Replacements in a minibinder against a DUF3052 protein

The target is a DUF3052 domain-containing protein from Pseudomonadota.

Target sequence: MGHEESRLAGNTAATSGTAGYSGKPLASKLGLGRGQAAALLGVPDTIGDIHGFDGFASVALALPETSRRAFDYVHLFVTERAALEAVAVRLLGVLKPDGMLWISWPKKSSRVPTDVTEDVLREILLPTGLVDVKVCAVDEIWSGLKFVIRKELRGAL

Starting binder sequence: SEVDRMIELVQEAAREAQRIFDDIEKNPKFSKEEKKAAARGFIDAMEFFADLLLFLYRERRRQQQ

Folding the sequences together gives this model.
């Protein structure tokens, strides 16, 4: 028996199996699925339900400058409005037509300093051709808001 | 700074492009084909703005070094 490997696997799996108030696994709430090309941008190492999801076909930790329509799932964690603004227009271009973008920012209750709110996310991202469709808690610290490409734009992609 | 102002102008242009696309989309005067062409134009504009912002953010980072 691999005691150290079992202890690490049990520790991370057991402690990270519940996220949000609904009791559903985080991977399910986020819509993670087998075969997705994923981009994980600033995702905290402590969120094992995302980093430990083994169904991804590929995982990028940064947006390639020249990739277009490359990702099924992009998840960006931000605490500063300026950081979101810096990448926002690129986010439309990297998603596949049926891809999803999750943005996570600190909950008010977390006391983590931030100038990002749900309304700030809409202010920055809706002008880029994305539309918000779902909110969920990622964990005790982070909220998530799901964006997709507007239906009116997908047919032209 | 001059680069910061350029960044703000591109972001404002993106917001205006969205407004124009929305006006076209909700106008029953335009056909489905015309609205699809407008959607393609909006996508092309956003891709152009993204390239400009990438260049400008790299320039701002360089000036801070």
């Amino acid at each position: 028996m691999g005691h150290e490997e079992s202890r690490l696997a049990g520790n991370t799996a057991a402690t990270s199996g519940t996220a949000g108030y609904s009791g559903k696994p985080l991977a399910s709430k986020l819509g993670l699925g087998r075969g997705q090309a994923a981009a994980l941008l600033g995702v905290p190492d402590t969120i094992g339900d995302i980093h430990g999801f083994d169904g991804f076909a590929s995982v990028a930790l940064a947006l390639p400058e020249t990739s277009r329509r490359a990702f099924d799932y992009v998840h960006l964690f931000v605490t500063e409005r300026a950081a979101l603004e810096a990448v926002a227009v690129r986010l439309l271009g990297v998603l596949k037509p049926d891809g999803m973008l999750w943005i996570s920012w600190p909950k008010k209750s977390s006391r983590v300093p931030t100038d990002v709110t749900e309304d700030v996310l809409r202010e920055i991202l809706l002008p880029t051709g994305l539309v918000d469709v779902k909110v969920c808690a990622v964990d005790e610290i982070w909220s998530g808001l799901k964006f997709v490409i507007r239906k009116e734009l997908r047919g032209a992609l | 700074s001059e680069v910061d102002r350029m960044i703000e102008l591109v972001q404002e242009a993106a917001r205006e492009a969205q407004r124009i696309f929305d006006d076209i989309e909700k106008n029953p005067k335009f056909s489905k084909e015309e609205k699809k062409a407008a959607a393609r134009g909006f996508i092309d504009a956003m891709e152009f703005f993204a390239d400009l912002l990438l260049f400008l953010y790299r320039e701002r980072r360089r000036q801070q070094q």

Every structure and effect described here is a computer prediction, with nothing measured in a laboratory.

Variant 1. K36S/E47I changes the binder's second helix, where Lys36 grazes target Gly155 and Ala156, and Glu47 forms salt bridges with target Arg68 and Arg69. Predicted binding is greatly reduced, so the starting design remains the incumbent. No reliable pose emerges. Losing the salt bridges is a plausible cause, but the two replacements cannot be judged separately.

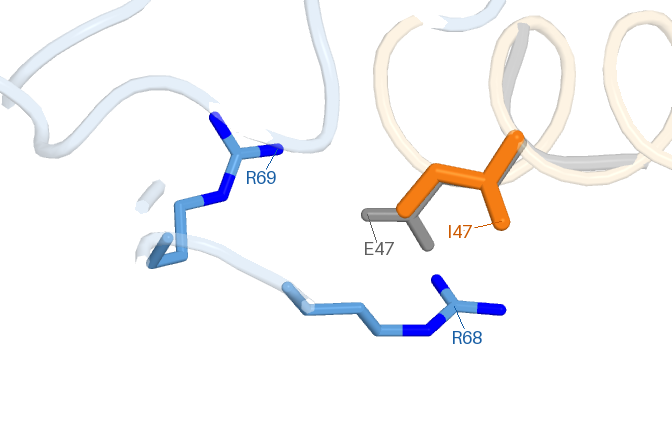
E47I laid onto the starting pose near target Arg68 and Arg69, with the old side chain gray, the new one orange and target residues blue. Here and below, any dashes link polar atoms that lie close in one sampled model; the description keeps to bonds found in a majority of the models.

Variant 2. L54N puts a polar amide in place of a second-helix leucine that rests against target Glu65. Predicted binding is essentially unchanged, and the incumbent stays. Asn54 lies against target Arg90 instead, perhaps trading one modest contact for another.

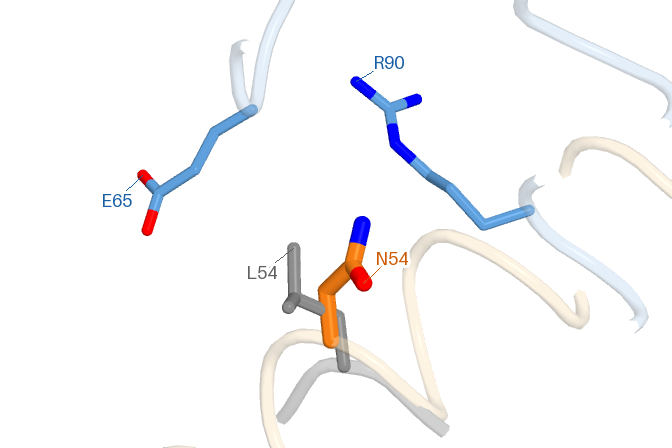
L54N with target Glu65 and Arg90.

Variant 3. I43F enlarges a second-helix residue nestled against target Leu153, Ala156 and Leu157. The replacement is predicted to be harmful and is dropped. The binder cannot be placed with confidence; possibly the rigid ring is too bulky for this hydrophobic patch.

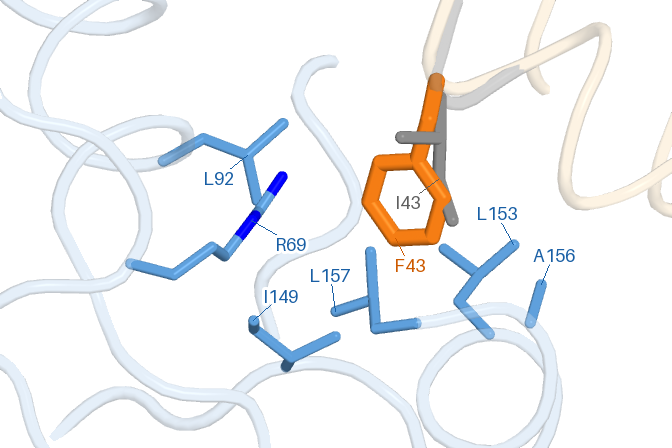
I43F among target residues including Leu153, Ala156 and Leu157.

Variant 4. A50L extends a second-helix alanine whose methyl group meets target Val89 and Arg90. This variant is predicted to bind worse and is set aside. Its pose is uncertain, but a closely approaching helix may leave too little room for leucine.

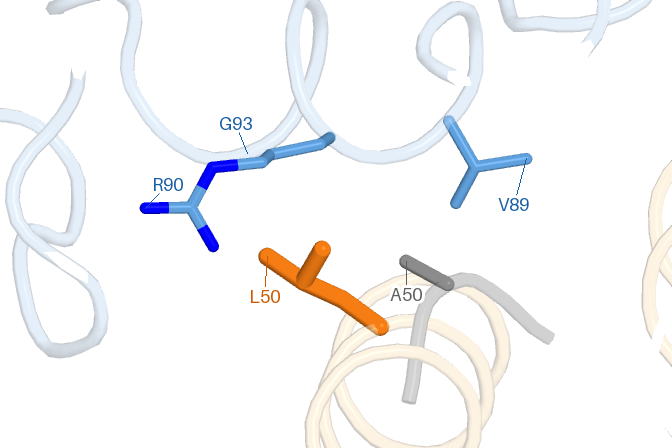
A50L with target Val89, Arg90 and Gly93.

Variant 5. D22E lengthens the first-helix acid that forms a salt bridge with target Arg150. Predicted binding is reduced, so Asp22 stays. There is no dependable pose to inspect. Since the charge is preserved, the extra methylene may spoil the geometry of the pairing.

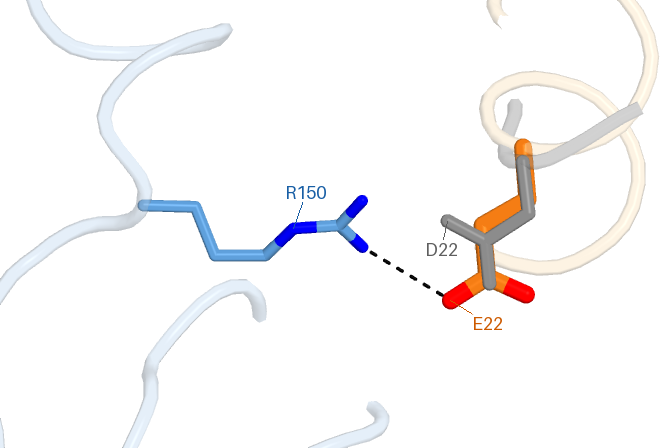
D22E beside target Arg150.

Variant 6. A14V adds two methyl groups to a first-helix residue that only brushes target Pro127. Predicted binding is greatly improved, and this variant becomes the incumbent. Val14 settles against target Val89 and Pro127, although binder Ile43 loses contact with target Ala156. Valine probably fills a hydrophobic gap that alanine leaves open.

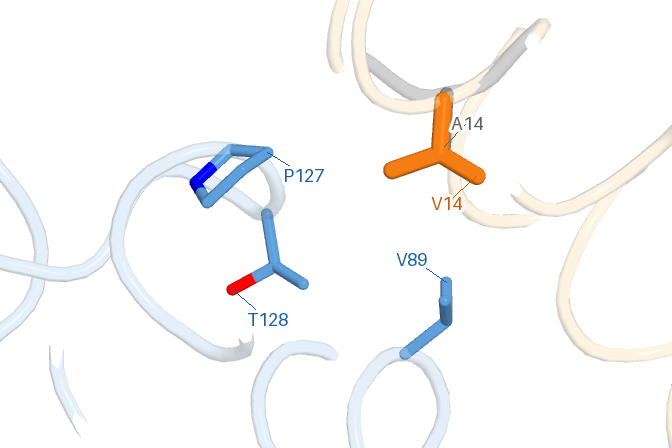
A14V with target Val89, Pro127 and Thr128.

Variant 7. V14L puts a longer side chain where valine meets target Val89 and Pro127. It is predicted to be very harmful, and Val14 is kept. Leu14 hardly reaches Pro127. Binder Gln11, Phe42 and Arg58 lose their respective contacts with target Glu85, Thr128 and Glu65, while binder Gln18 gains a hydrogen bond to the target's Leu126 backbone and binder Tyr57 meets Glu85. Such scattered changes suggest that leucine fits poorly and shifts the binder.

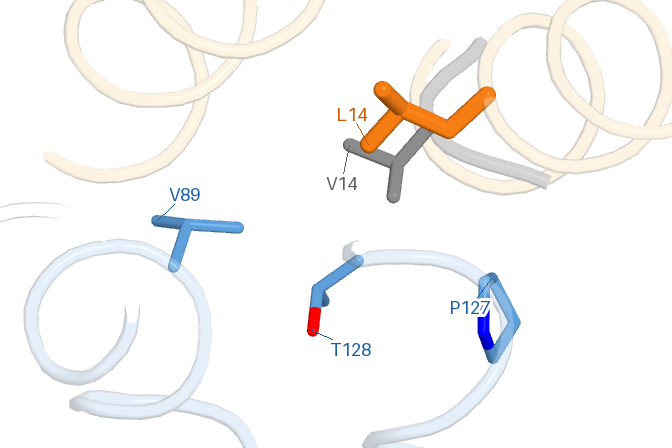
V14L with target Val89, Pro127 and Thr128.

Variant 8. Q11H replaces a first-helix glutamine that hydrogen-bonds to the backbone of target Glu85. The variant is predicted to bind better and takes over as incumbent. His11 rests against Glu85 without that bond, so its flat ring may cover this surface more effectively than a flexible amide.

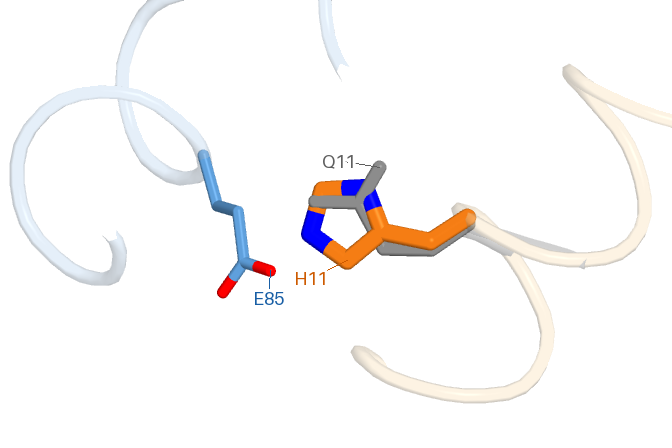
Q11H beside target Glu85.

Variant 9. E25N removes a first-helix negative charge that lies against the similarly charged target Glu152. The replacement is predicted to be harmless but brings no gain, and it is not retained. Asn25 still touches Glu152, suggesting that the apparent repulsion costs little.

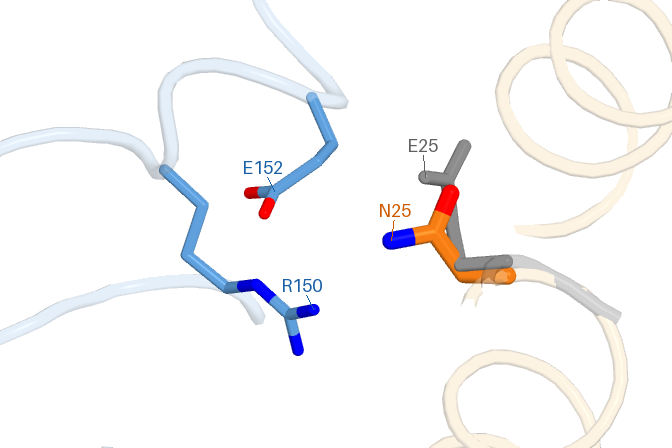
E25N with target Arg150 and Glu152.

Variant 10. Q18V/F42H alters both helices: Gln18 on the first touches target Pro127, and Phe42 on the second covers target Thr128, Gly129 and Leu153. Together they are predicted to be helpful, and both enter the incumbent. Val18 stays on Pro127, while His42 touches Thr128 and Leu153 and hydrogen-bonds to the Thr128 backbone. Binder Met46 also picks up contact with Thr128. The new bond or a more hydrophobic partner for proline could explain the gain, but neither replacement is tested alone.

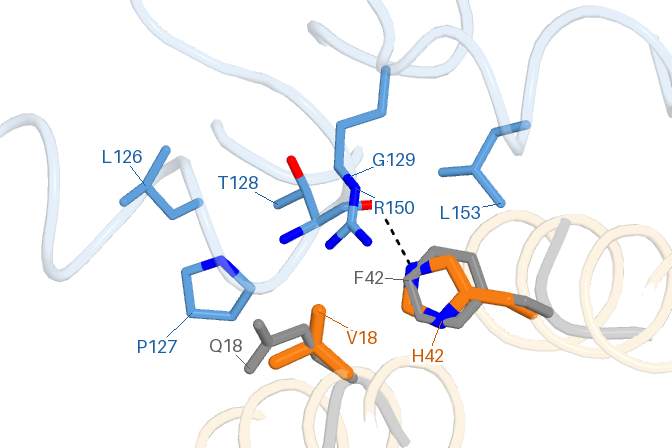
Q18V/F42H with target residues including Pro127, Thr128, Gly129 and Leu153.

Variant 11. H42E swaps an acid for the histidine that bonds to the target's Thr128 backbone and touches Leu153. Predicted binding is sharply reduced, so His42 remains. Glu42 keeps only the Leu153 contact; binder Val14 also parts from Thr128, and binder Ala39 from Leu153. A carboxylate cannot donate a hydrogen bond and is probably costly to bury where either ring is accommodated.

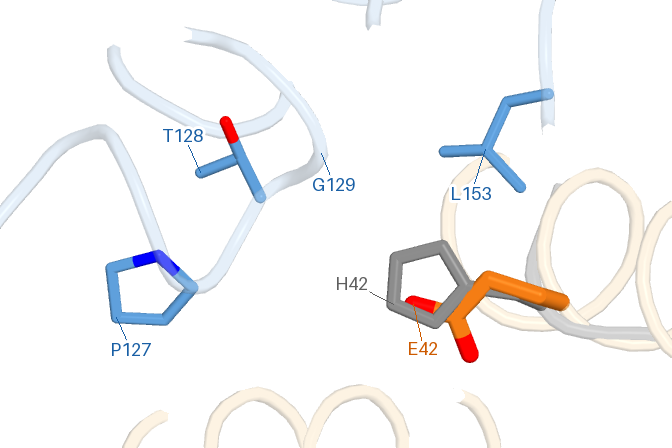
H42E with target Pro127, Thr128, Gly129 and Leu153.

Variant 12. M46L introduces branching at a second-helix position touching target Val89, Leu92 and Thr128. The variant is predicted to bind much worse and is discarded. Leu46 keeps the same partners, yet binder His42 loses its hydrogen bond, and binder Val14 and Ala39 lose contact with target Thr128 and Leu153, respectively. Methionine's slender, flexible chain seems to let the surrounding residues seat properly.

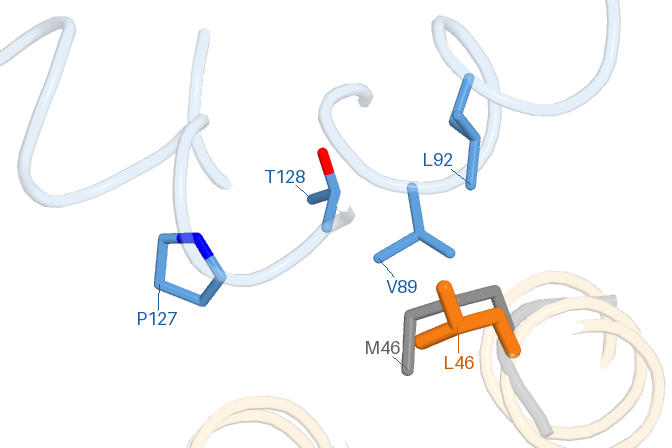
M46L with target Val89, Leu92, Pro127 and Thr128.

Variant 13. Y57D places a short acid late in the second helix, where tyrosine leans on target Ala86. This is predicted to be harmful, and the incumbent stands. Asp57 makes no lasting target contact, probably because it is too short and polar to cover alanine.

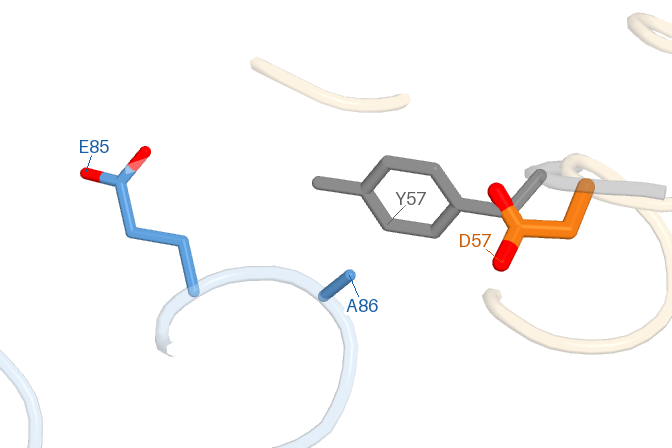
Y57D with target Glu85 and Ala86.

Variant 14. I43Q/Y57M changes second-helix Ile43, which touches target Leu153 and Leu157, along with Tyr57 on target Ala86. Predicted binding is greatly reduced, and neither replacement is kept. No trustworthy pose results. A polar amide between leucines and the loss of the aromatic ring could each contribute.

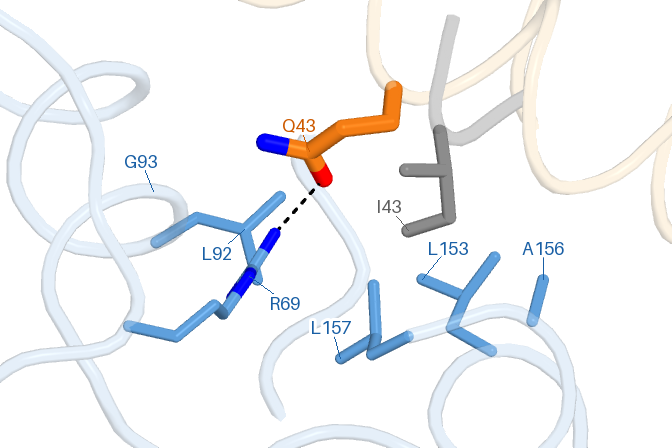
I43Q among target residues including Leu92, Leu153 and Leu157.

Variant 15. Y57L exchanges the tyrosine on target Ala86 for a smaller hydrophobic residue. The variant is predicted to bind worse, so Tyr57 stays. Leu57 still touches Ala86, leaving the loss unexplained by contacts alone. Taken with the other replacements here, it suggests a preference for a broad ring.

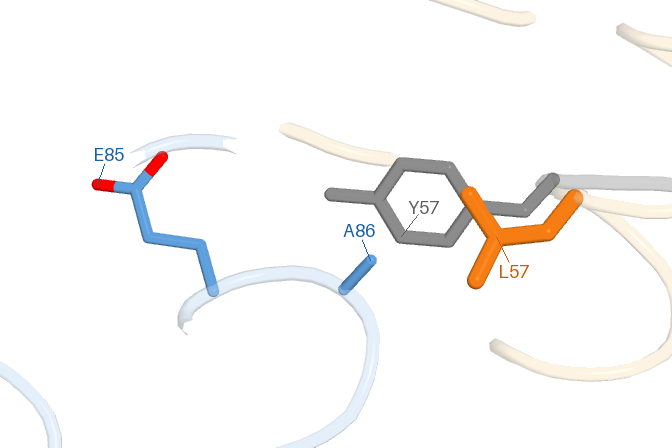
Y57L with target Glu85 and Ala86.

Variant 16. E25Y substitutes a large neutral ring for the first-helix glutamate next to target Glu152. Predicted binding is about the same, and the incumbent is retained. Tyr25 also rests on Glu152. With an acid, an amide and a ring faring alike, this position appears permissive.

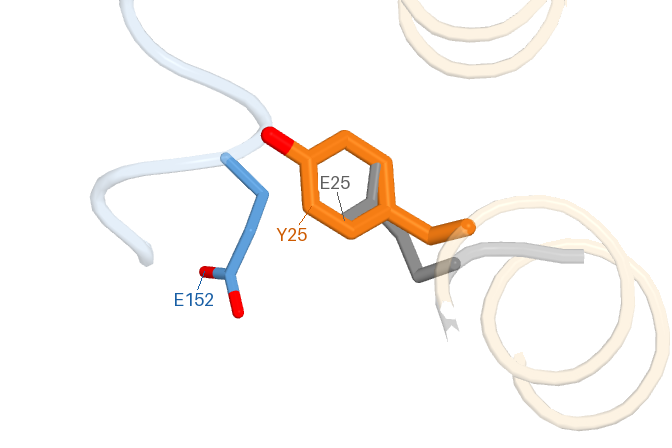
E25Y beside target Glu152.

The best design overall is variant 10, which carries Q11H/A14V/Q18V/F42H and is predicted to bind far better than the start.

Final binder sequence: SEVDRMIELVHEAVREAVRIFDDIEKNPKFSKEEKKAAARGHIDAMEFFADLLLFLYRERRRQQQ

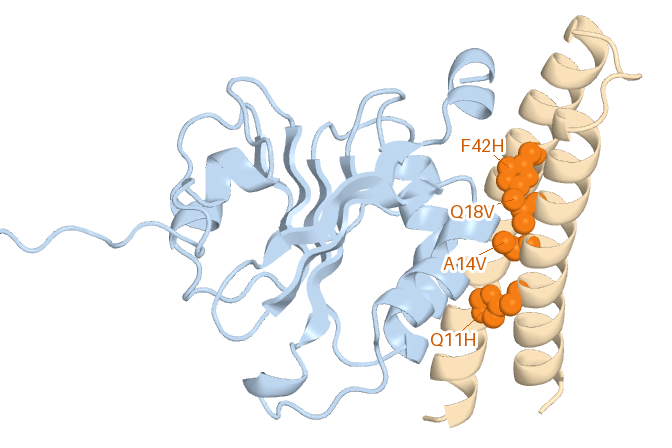
The whole final complex, with the target pale blue, the binder pale orange and the side chains of Q11H/A14V/Q18V/F42H as orange spheres.

The predictions favor a binder that closely fits the target surface formed by Val89, Leu92, Pro127, Thr128 and Leu153. On the first helix, they prefer valine at position 14 over alanine or leucine, and histidine over glutamine at 11. On the second, they favor isoleucine at 43, flexible methionine at 46, small alanine at 50 and tyrosine at 57. Binder Val18 and His42 are favored as a pair, with the histidine bonding to the target backbone.

Around this core, the modelled interface pairs binder acids with target arginines. Asp22 suits target Arg150 better than glutamate does, while Glu47 and Asp51 engage target Arg68, although neither is tested alone. Binder positions 25 and 54 tolerate the replacements tried.

The predictions argue against extra bulk at binder positions 43 and 50, an acid at 42 and smaller side chains at 57. They also discourage assuming that similar chemistry is safe: V14L, D22E and M46L all look conservative, and all reduce predicted binding.